# Minibinder mutations against D-aminoacyl-tRNA deacylase

The target is D-aminoacyl-tRNA deacylase: MKIIIQRVKKAQVSIEGQIQGKINQGLLLLVGVGPEDQEEDLDYAVRKLVNMRIFSDAEGKMNLSVKDIEGEILSISQFTLFADTKKGNRPAFTGAAKPDMASDFYDAFNQKLAQEVPVQTGIFGADMQVELVNNGPVTIILDTKKR

The starting design is a 72-residue minibinder: SDARVVDTKDGPSIIVFPFPDKDDDDGKYDVLFLIYYDDGRAKIVFSKELYTEDELKKMGDENPNIKLVFVN

Co-folded model of the target and the binder:
């Protein structure tokens, strides 16, 4: 499981001009599910994300987690929706999960994450417009297979 | 390390994230663009096209404001 983590002052996702999810300060996640991902990868990712000390305290030191600041998470699936194009078909290739598995694991990840921190989402596989205001920027790549 | 910080000290206008599915039919990548504006806003663009590693490297080499970051 690979996650791009963006620290934000605010973020939103829109589909066809309608806001689907909006957060204030916290994290924007771009979530990639791999074909070998297990529930343990989801549990590990949630624990790392909610405990990661990347927010500044009163002295300007990165000592606070997203939970400590009462922050929010906007979770976006990084799975790109391919139209029926000559190059857009992605049958059972190695390196990425099939759409049905990726959708189920992504939903399970968001449900586990939502037990810890307020979570908003887009729609898996939709043509999403994602906009944000950087806090920093601070960008982190988490890989659950490199633990 | 399971987590790594992306170095943005050079002040790129665009970070290009090739996704780790290069083992597709012809070794192509899904790509995500993180596009910065001068006022601290940004947006995410999901590519509708696949890119080869050579196309991605050329993009970074020809554009000094683009940072290429493989998500491995």
């Amino acid at each position: 499981m690979k996650i791009i983590i963006q620290r934000v002052k605010k973020a939103q996702v829109s589909i066809e001009g309608q806001i689907q999810g909006k957060i204030n300060q916290g994290l924007l996640l771009l979530v990639g599910v791999g074909p070998e991902d297990q529930e343990e990868d989801l549990d590990y990712a949630v624990r790392k994300l909610v405990n990661m000390r990347i927010f500044s305290d009163a002295e300007g030191k990165m000592n606070l987690s997203v939970k400590d600041i009462e922050g929010e998470i906007l979770s976006i699936s990084q799975f790109t929706l391919f139209a029926d194009t000559k190059k857009g078909n992605r049958p059972a290739f190695t390196g990425a999960a099939k759409p049905d598995m990726a959708s189920d694991f992504y939903d399970a990840f968001n449900q586990k994450l939502a037990q810890e921190v307020p979570v908003q989402t887009g729609i898996f596989g939709a043509d999403m417009q994602v906009e944000l205001v950087n806090n920093g920027p601070v960008t982190i790549i988490l890989d659950t297979k490199k633990r | 390390s399971d987590a790594r910080v992306v170095d943005t000290k050079d002040g790129p206008s665009i970070i290009v994230f090739p996704f780790p599915d290069k083992d597709d039919d012809d070794g192509k990548y899904d790509v995500l663009f993180l596009i910065y504006y001068d006022d601290g806003r940004a947006k995410i663009v999901f590519s509708k096209e696949l890119y080869t590693e050579d196309e991605l490297k050329k993009m970074g080499d020809e554009n000094p404001n683009i940072k290429l970051v493989f998500v491995n």

The binder pairs its backbone with two target strands: R4 and V6 run along target I141 and T139, while G40, A42 and I44 follow target N134, L132 and V130. Between these edges, binder F17 and L32 cover hydrophobic target side chains. All structures are predictions, and the binding outcomes come from evaluating their interfaces, without measurement. Each design is compared with the baseline, the best design up to that point.

## D21A and D26S

Binder D21 forms a salt bridge with target R90, while D26 has no lasting contact. Replacing both leaves predicted binding about the same, and the baseline stands. Neither new residue engages the target, so the bridge seems dispensable here.

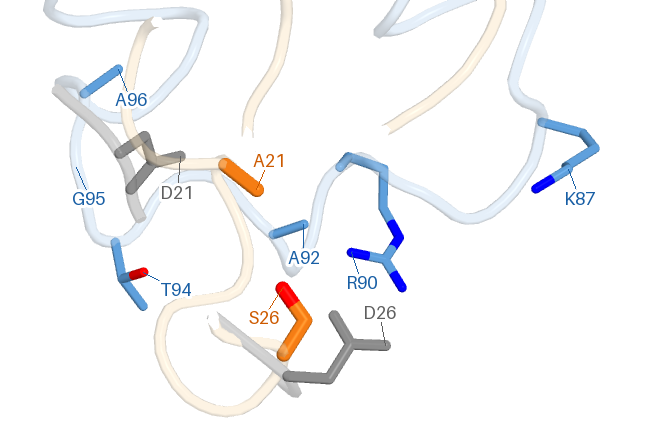
D21A and D26S near target R90 and T94, with old side chains gray, new ones orange and target residues blue. Only one of the repeated predictions is pictured each time, with dashes for its possible hydrogen bonds; the discussion ignores those that don't recur across predictions.

## F17V and F19L

Binder F17 rests on target I4 and I141, and F19 on target Q78. The design is predicted to bind much worse and is dropped. V17 reaches only I4, L19 hardly meets Q78, and the binder shifts. The smaller side chains probably underfill the interface.

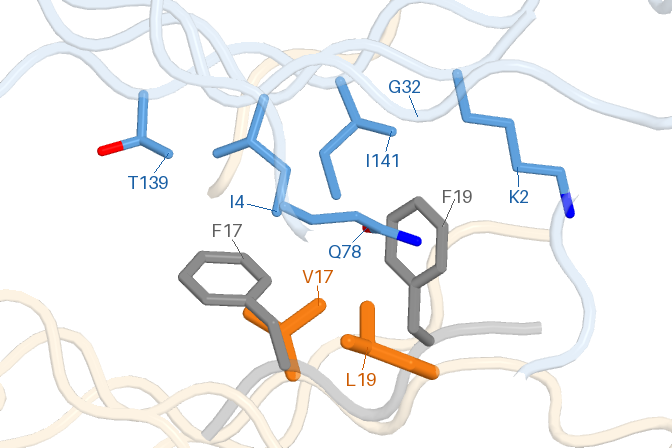
F17V and F19L with target I4, Q78 and I141.

## A3L and V5W

These small residues on the binder's first strand only graze the target around I140. Enlarging them is predicted to improve binding, and both enter the baseline. L3 lies against target K48, M52, I140 and L142, and W5 against target I54, M62, V138 and I140. Together they likely bury hydrophobic surface that was left uncovered.

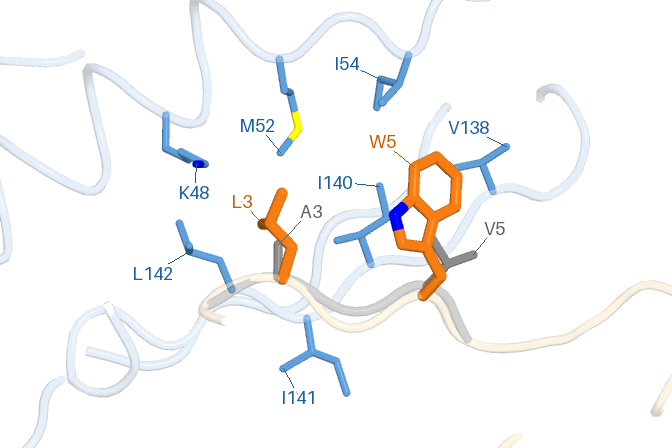
A3L and V5W with target M52, I54, V138 and I140.

## K22L, Y36T and F46P

Binder K22 has no stable contact, Y36 leans on target N134 and P137, and F46 on target I76, Q78 and T80. The result is a predicted gain, and all three are kept. L22 meets target G95 and hydrogen-bonds through backbone to T94, T36 hydrogen-bonds to target N134, and P46 sits against target L81, F82 and T85. Binder F19 and L32 also reach target F82, so better coverage there may be the shared benefit.

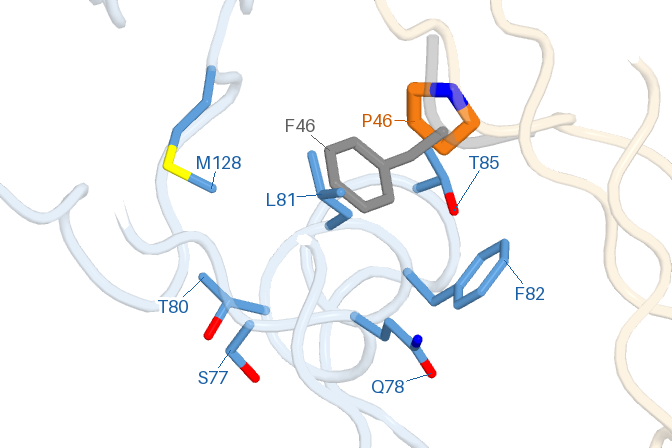
F46P with target Q78, T80, L81, F82 and T85.

## F17I and R41Y

Binder F17 contacts target I4, and R41 brushes target L132 and V133. This pair is expected to hurt and is set aside. I17 still touches I4, and Y41 adds a hydrogen bond to target E131. Losing the ring at 17, or binder T8's contact with target P137, may outweigh that bond.

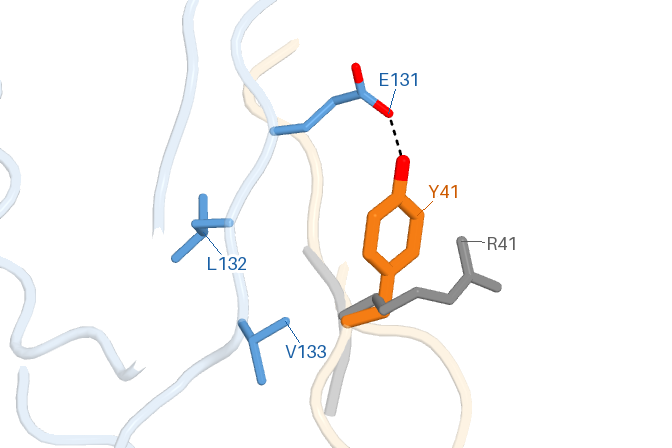
R41Y with target E131, L132 and V133.

## V6S and D23Q

Binder V6 pairs with target T139 and touches I141, while D23 hydrogen-bonds to target T94. A large predicted loss leaves the baseline unchanged. S6 loses its contacts, Q23 only skims target F93, and binder D2 lets go of target Y44 and K48. Serine, a poorer strand former than valine, may loosen this whole edge.

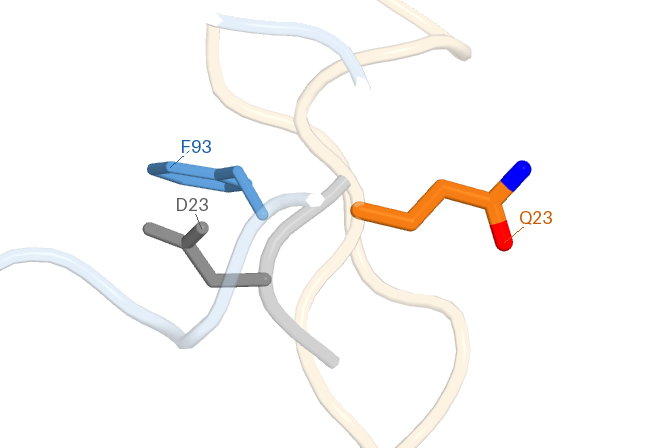
D23Q near target F93, with the old binder superimposed on the new pose.

## S1E, D2R and L50W

Binder S1 grazes target K146, and L50 has no persistent partner. D2 hydrogen-bonds to target Y44, forms a salt bridge with target K48, and pairs with the backbone of target D143 and K146. The design is predicted to bind far more weakly and is discarded. E1 remains peripheral and W50 finds target K87 and R90, but R2 retains none of the aspartate's bonds. A positive charge probably suits this lysine-flanked site poorly.

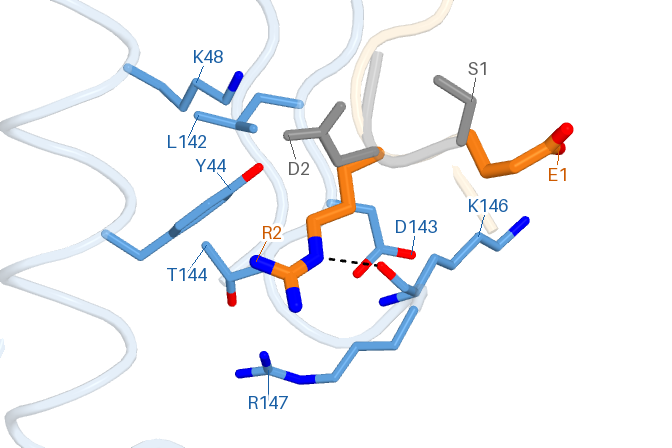
S1E and D2R with target Y44, K48, D143 and K146.

## R4L, F17L and R41K

Binder R4 pairs with target I141, F17 touches target I4, and R41 lies loosely by target L132. These mutations are predicted to impair binding severely and are not kept. Each new residue retains its predecessor's contacts, so those do not explain the result, though the binder loses others with target I4, T94 and P137.

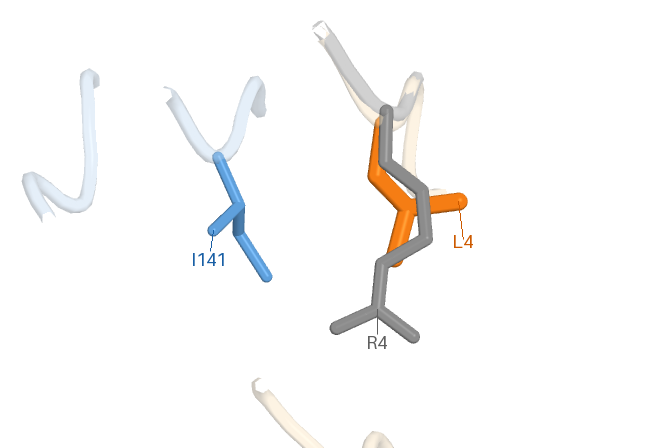
R4L beside target I141.

## R4W and K43R

Binder R4 lies along target I141, and K43 only brushes target V130 through L132. The design is predicted to bind worse, so the baseline holds. W4 preserves the strand pairing and R43 settles against target E131, leaving no evident cause in the contacts.

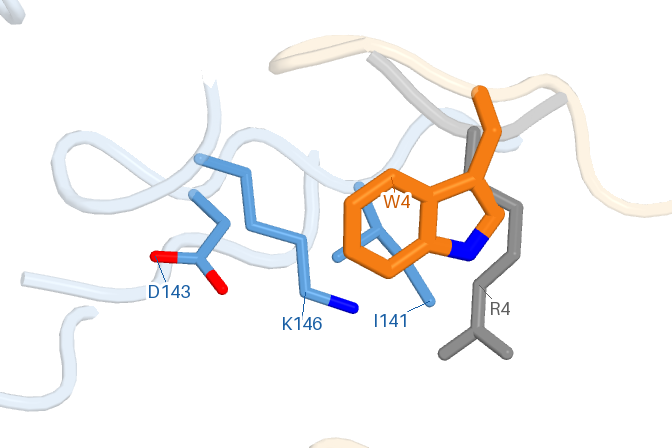
R4W with target I141, D143 and K146.

## D30P and A42G

Binder D30 touches target F82 and forms a salt bridge with K86, while A42 pairs with and rests on target L132. The mutations are expected to help, and this becomes the baseline. P30 contacts target F82 and F93, and G42 keeps the backbone pairing. Binder D21 gains bonds to target K2 and G95, and L22 reaches F82. A nonpolar ring plausibly suits this aromatic patch better than a carboxylate.

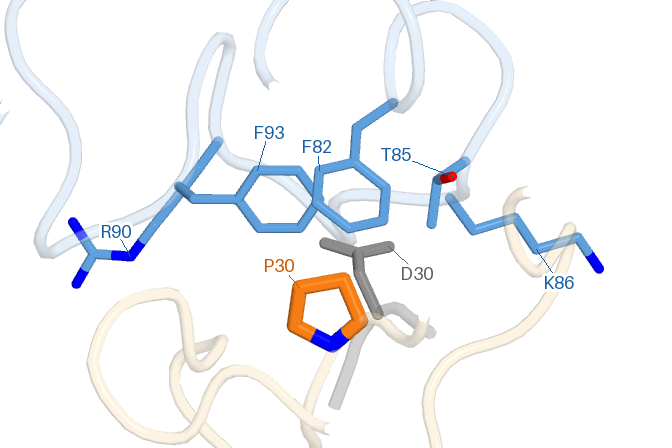
D30P with target F82, K86 and F93.

## I44T, E49N and L50M

Binder I44 covers target L28, L30 and V130, E49 grazes target T85 and K86, and L50 leans on K86. Predicted binding is much worse, and the design is dropped. T44 stays paired but trades target L28 for L81, N49 remains marginal, and M50 moves to target T85 and K87. A hydroxyl among hydrophobic residues is one likely cost.

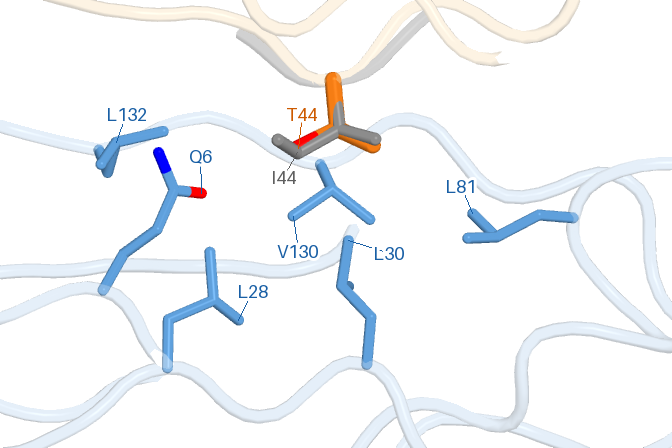
I44T with target L28, L30, L81 and V130.

## G42W and L50Y

Binder G42 pairs with target L132, and L50 touches target K86. This design brings a large predicted loss and goes no further. W42 retains only backbone pairing, Y50 hardly reaches target P91, and the binder shifts, with L22 leaving target F93 and A96. The added bulk may prevent close seating.

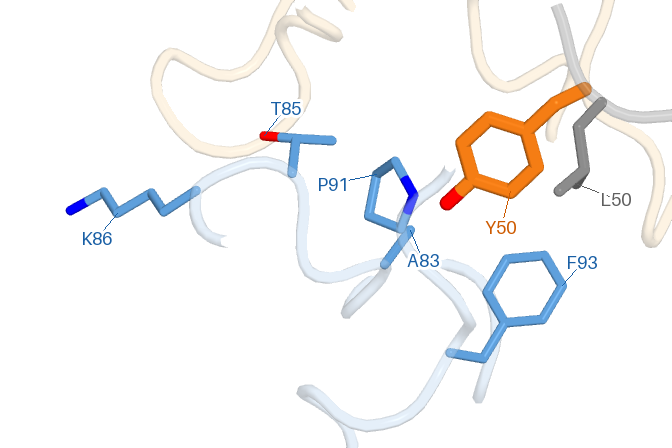
L50Y with target K86, P91 and F93.

## D2Y, V6I and D23I

Binder D2 bonds to target Y44 and K48, V6 pairs with target T139, and D23 pairs with target T94. The combination is predicted to impair binding and is set aside. I6 adds contact with target I141, and I23 keeps a backbone bond to T94. Y2 lies against Y44 but lacks the aspartate's side-chain hydrogen bond and salt bridge, a plausible reason for the loss.

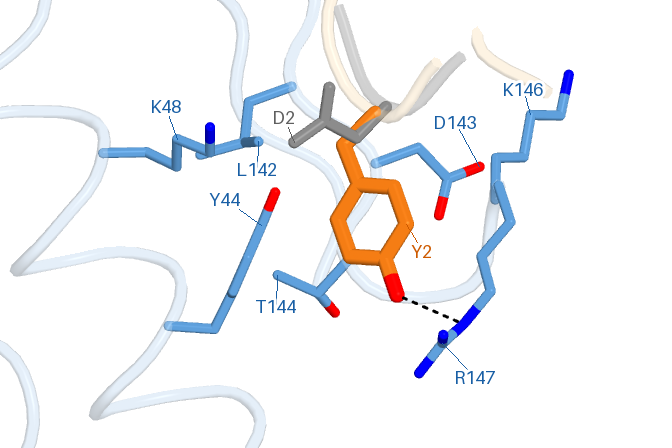
D2Y with target Y44, K48, K146 and R147.

## I15E, K43N and E49M

Binder I15 grazes target T139, K43 rests on target E131, and E49 sits loosely by target T85 and K86. The design is predicted to bind far worse and is discarded. It cannot be placed reliably on the target, so its contacts are unknown. A charge at 15 might disturb the binder's second strand, but that is conjecture.

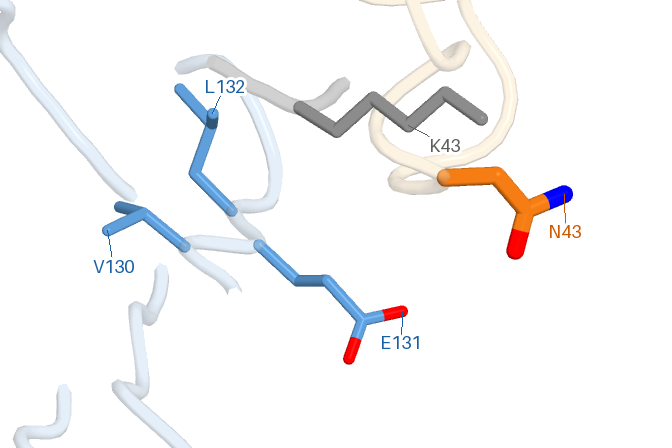
K43N near target V130, E131 and L132, with the variant superimposed on the baseline pose.

## V6L and G40I

Binder V6 pairs with target T139, and G40 with target N134. These larger residues are expected to hurt considerably and are not adopted. Both stay paired, with L6 adding target I141 and I40 adding target V133. However, binder F17 leaves T139 and I141, and D21 loses target K2, suggesting that bulk at the edges disturbs the center.

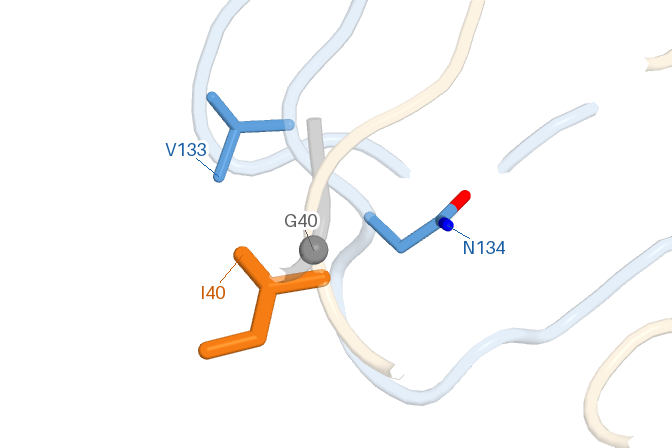
G40I with target V133 and N134.

## R4Q and P30A

Binder R4 runs along target I141, and P30 touches target F82 and F93. Binding is predicted to be weaker, and the baseline stays. Q4 keeps its contacts, but A30 misses F93, and binder D21 loses target K2 and G95. Proline may help shape these loops, although R4Q could also contribute.

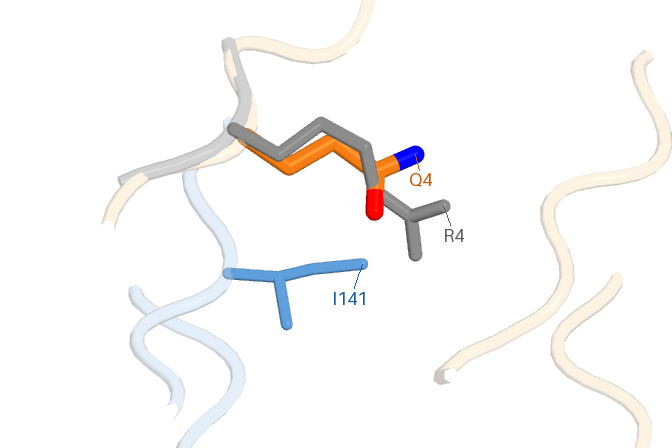
R4Q beside target I141.

## D23N, D25M and K43Q

Binder D23 pairs with target T94, D25 forms a salt bridge with target R90, and K43 touches target E131. Predicted binding is essentially unchanged, so the baseline remains. N23 keeps the pairing and adds a hydrogen bond to T94, while M25 and Q43 largely disengage. The lost contacts appear minor, or are offset.

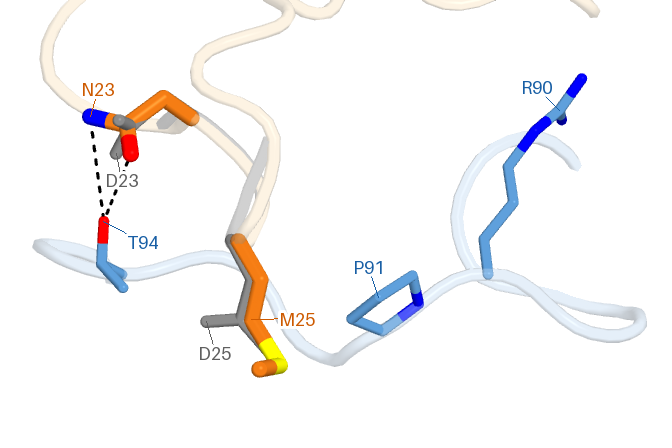
D23N and D25M with target R90, P91 and T94.

## L22Y and K48S

Binder L22 nestles against target F82, F93, G95 and A96, and binder K48 pairs with the backbone of target K86. The design is predicted to bind about as well and is not carried forward. Y22 keeps those neighbors and hydrogen-bonds to target Q78, while S48 loses its pairing. The changes may cancel.

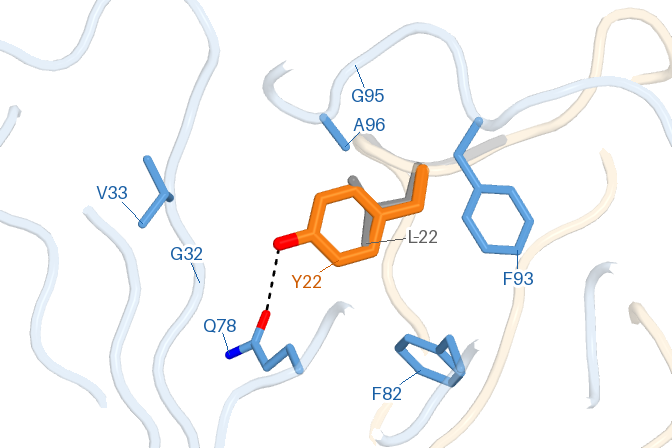
L22Y with target Q78, F82, F93, G95 and A96.

## The resulting design

The best design combines A3L, V5W, K22L, D30P, Y36T, A42G and F46P: SDLRWVDTKDGPSIIVFPFPDLDDDDGKYPVLFLITYDDGRGKIVPSKELYTEDELKKMGDENPNIKLVFVN

It is predicted to bind much more tightly than the starting design, with a confidently modelled interface.

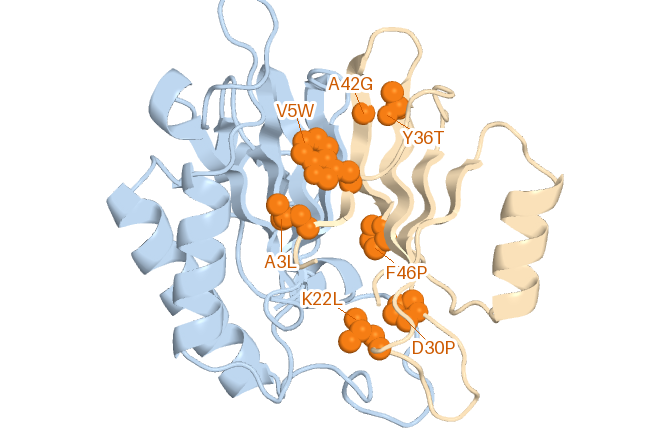
The whole complex, with the target pale blue, the binder pale orange and the mutated side chains as orange spheres.

## What this target wants

The predictions favor backbone pairing along both target strands, supported by hydrophobic coverage. On one edge, binder L3 and W5 supply large nonpolar side chains around target I140, while D2 supplies an acid for target Y44 and K48. On the other, they favor small residues at binder positions 40 and 42, threonine at 36 beside target N134, and hydrophobic I44 over target L28, L30 and V130.

Between the edges, the favored design keeps aromatic F17 against target I4 and I141. It surrounds target L81, F82 and F93 with binder F19, L22, P30, L32 and P46. Salt bridges to target R90 seem optional.

The predictions argue against removing the acid at binder position 2, shrinking F17, making 6 or 44 polar, or adding bulk at 40 and 42. Every design replacing R4, V6 or L50 also fares worse. Because mutations always come in groups, these preferences for individual positions remain inferences.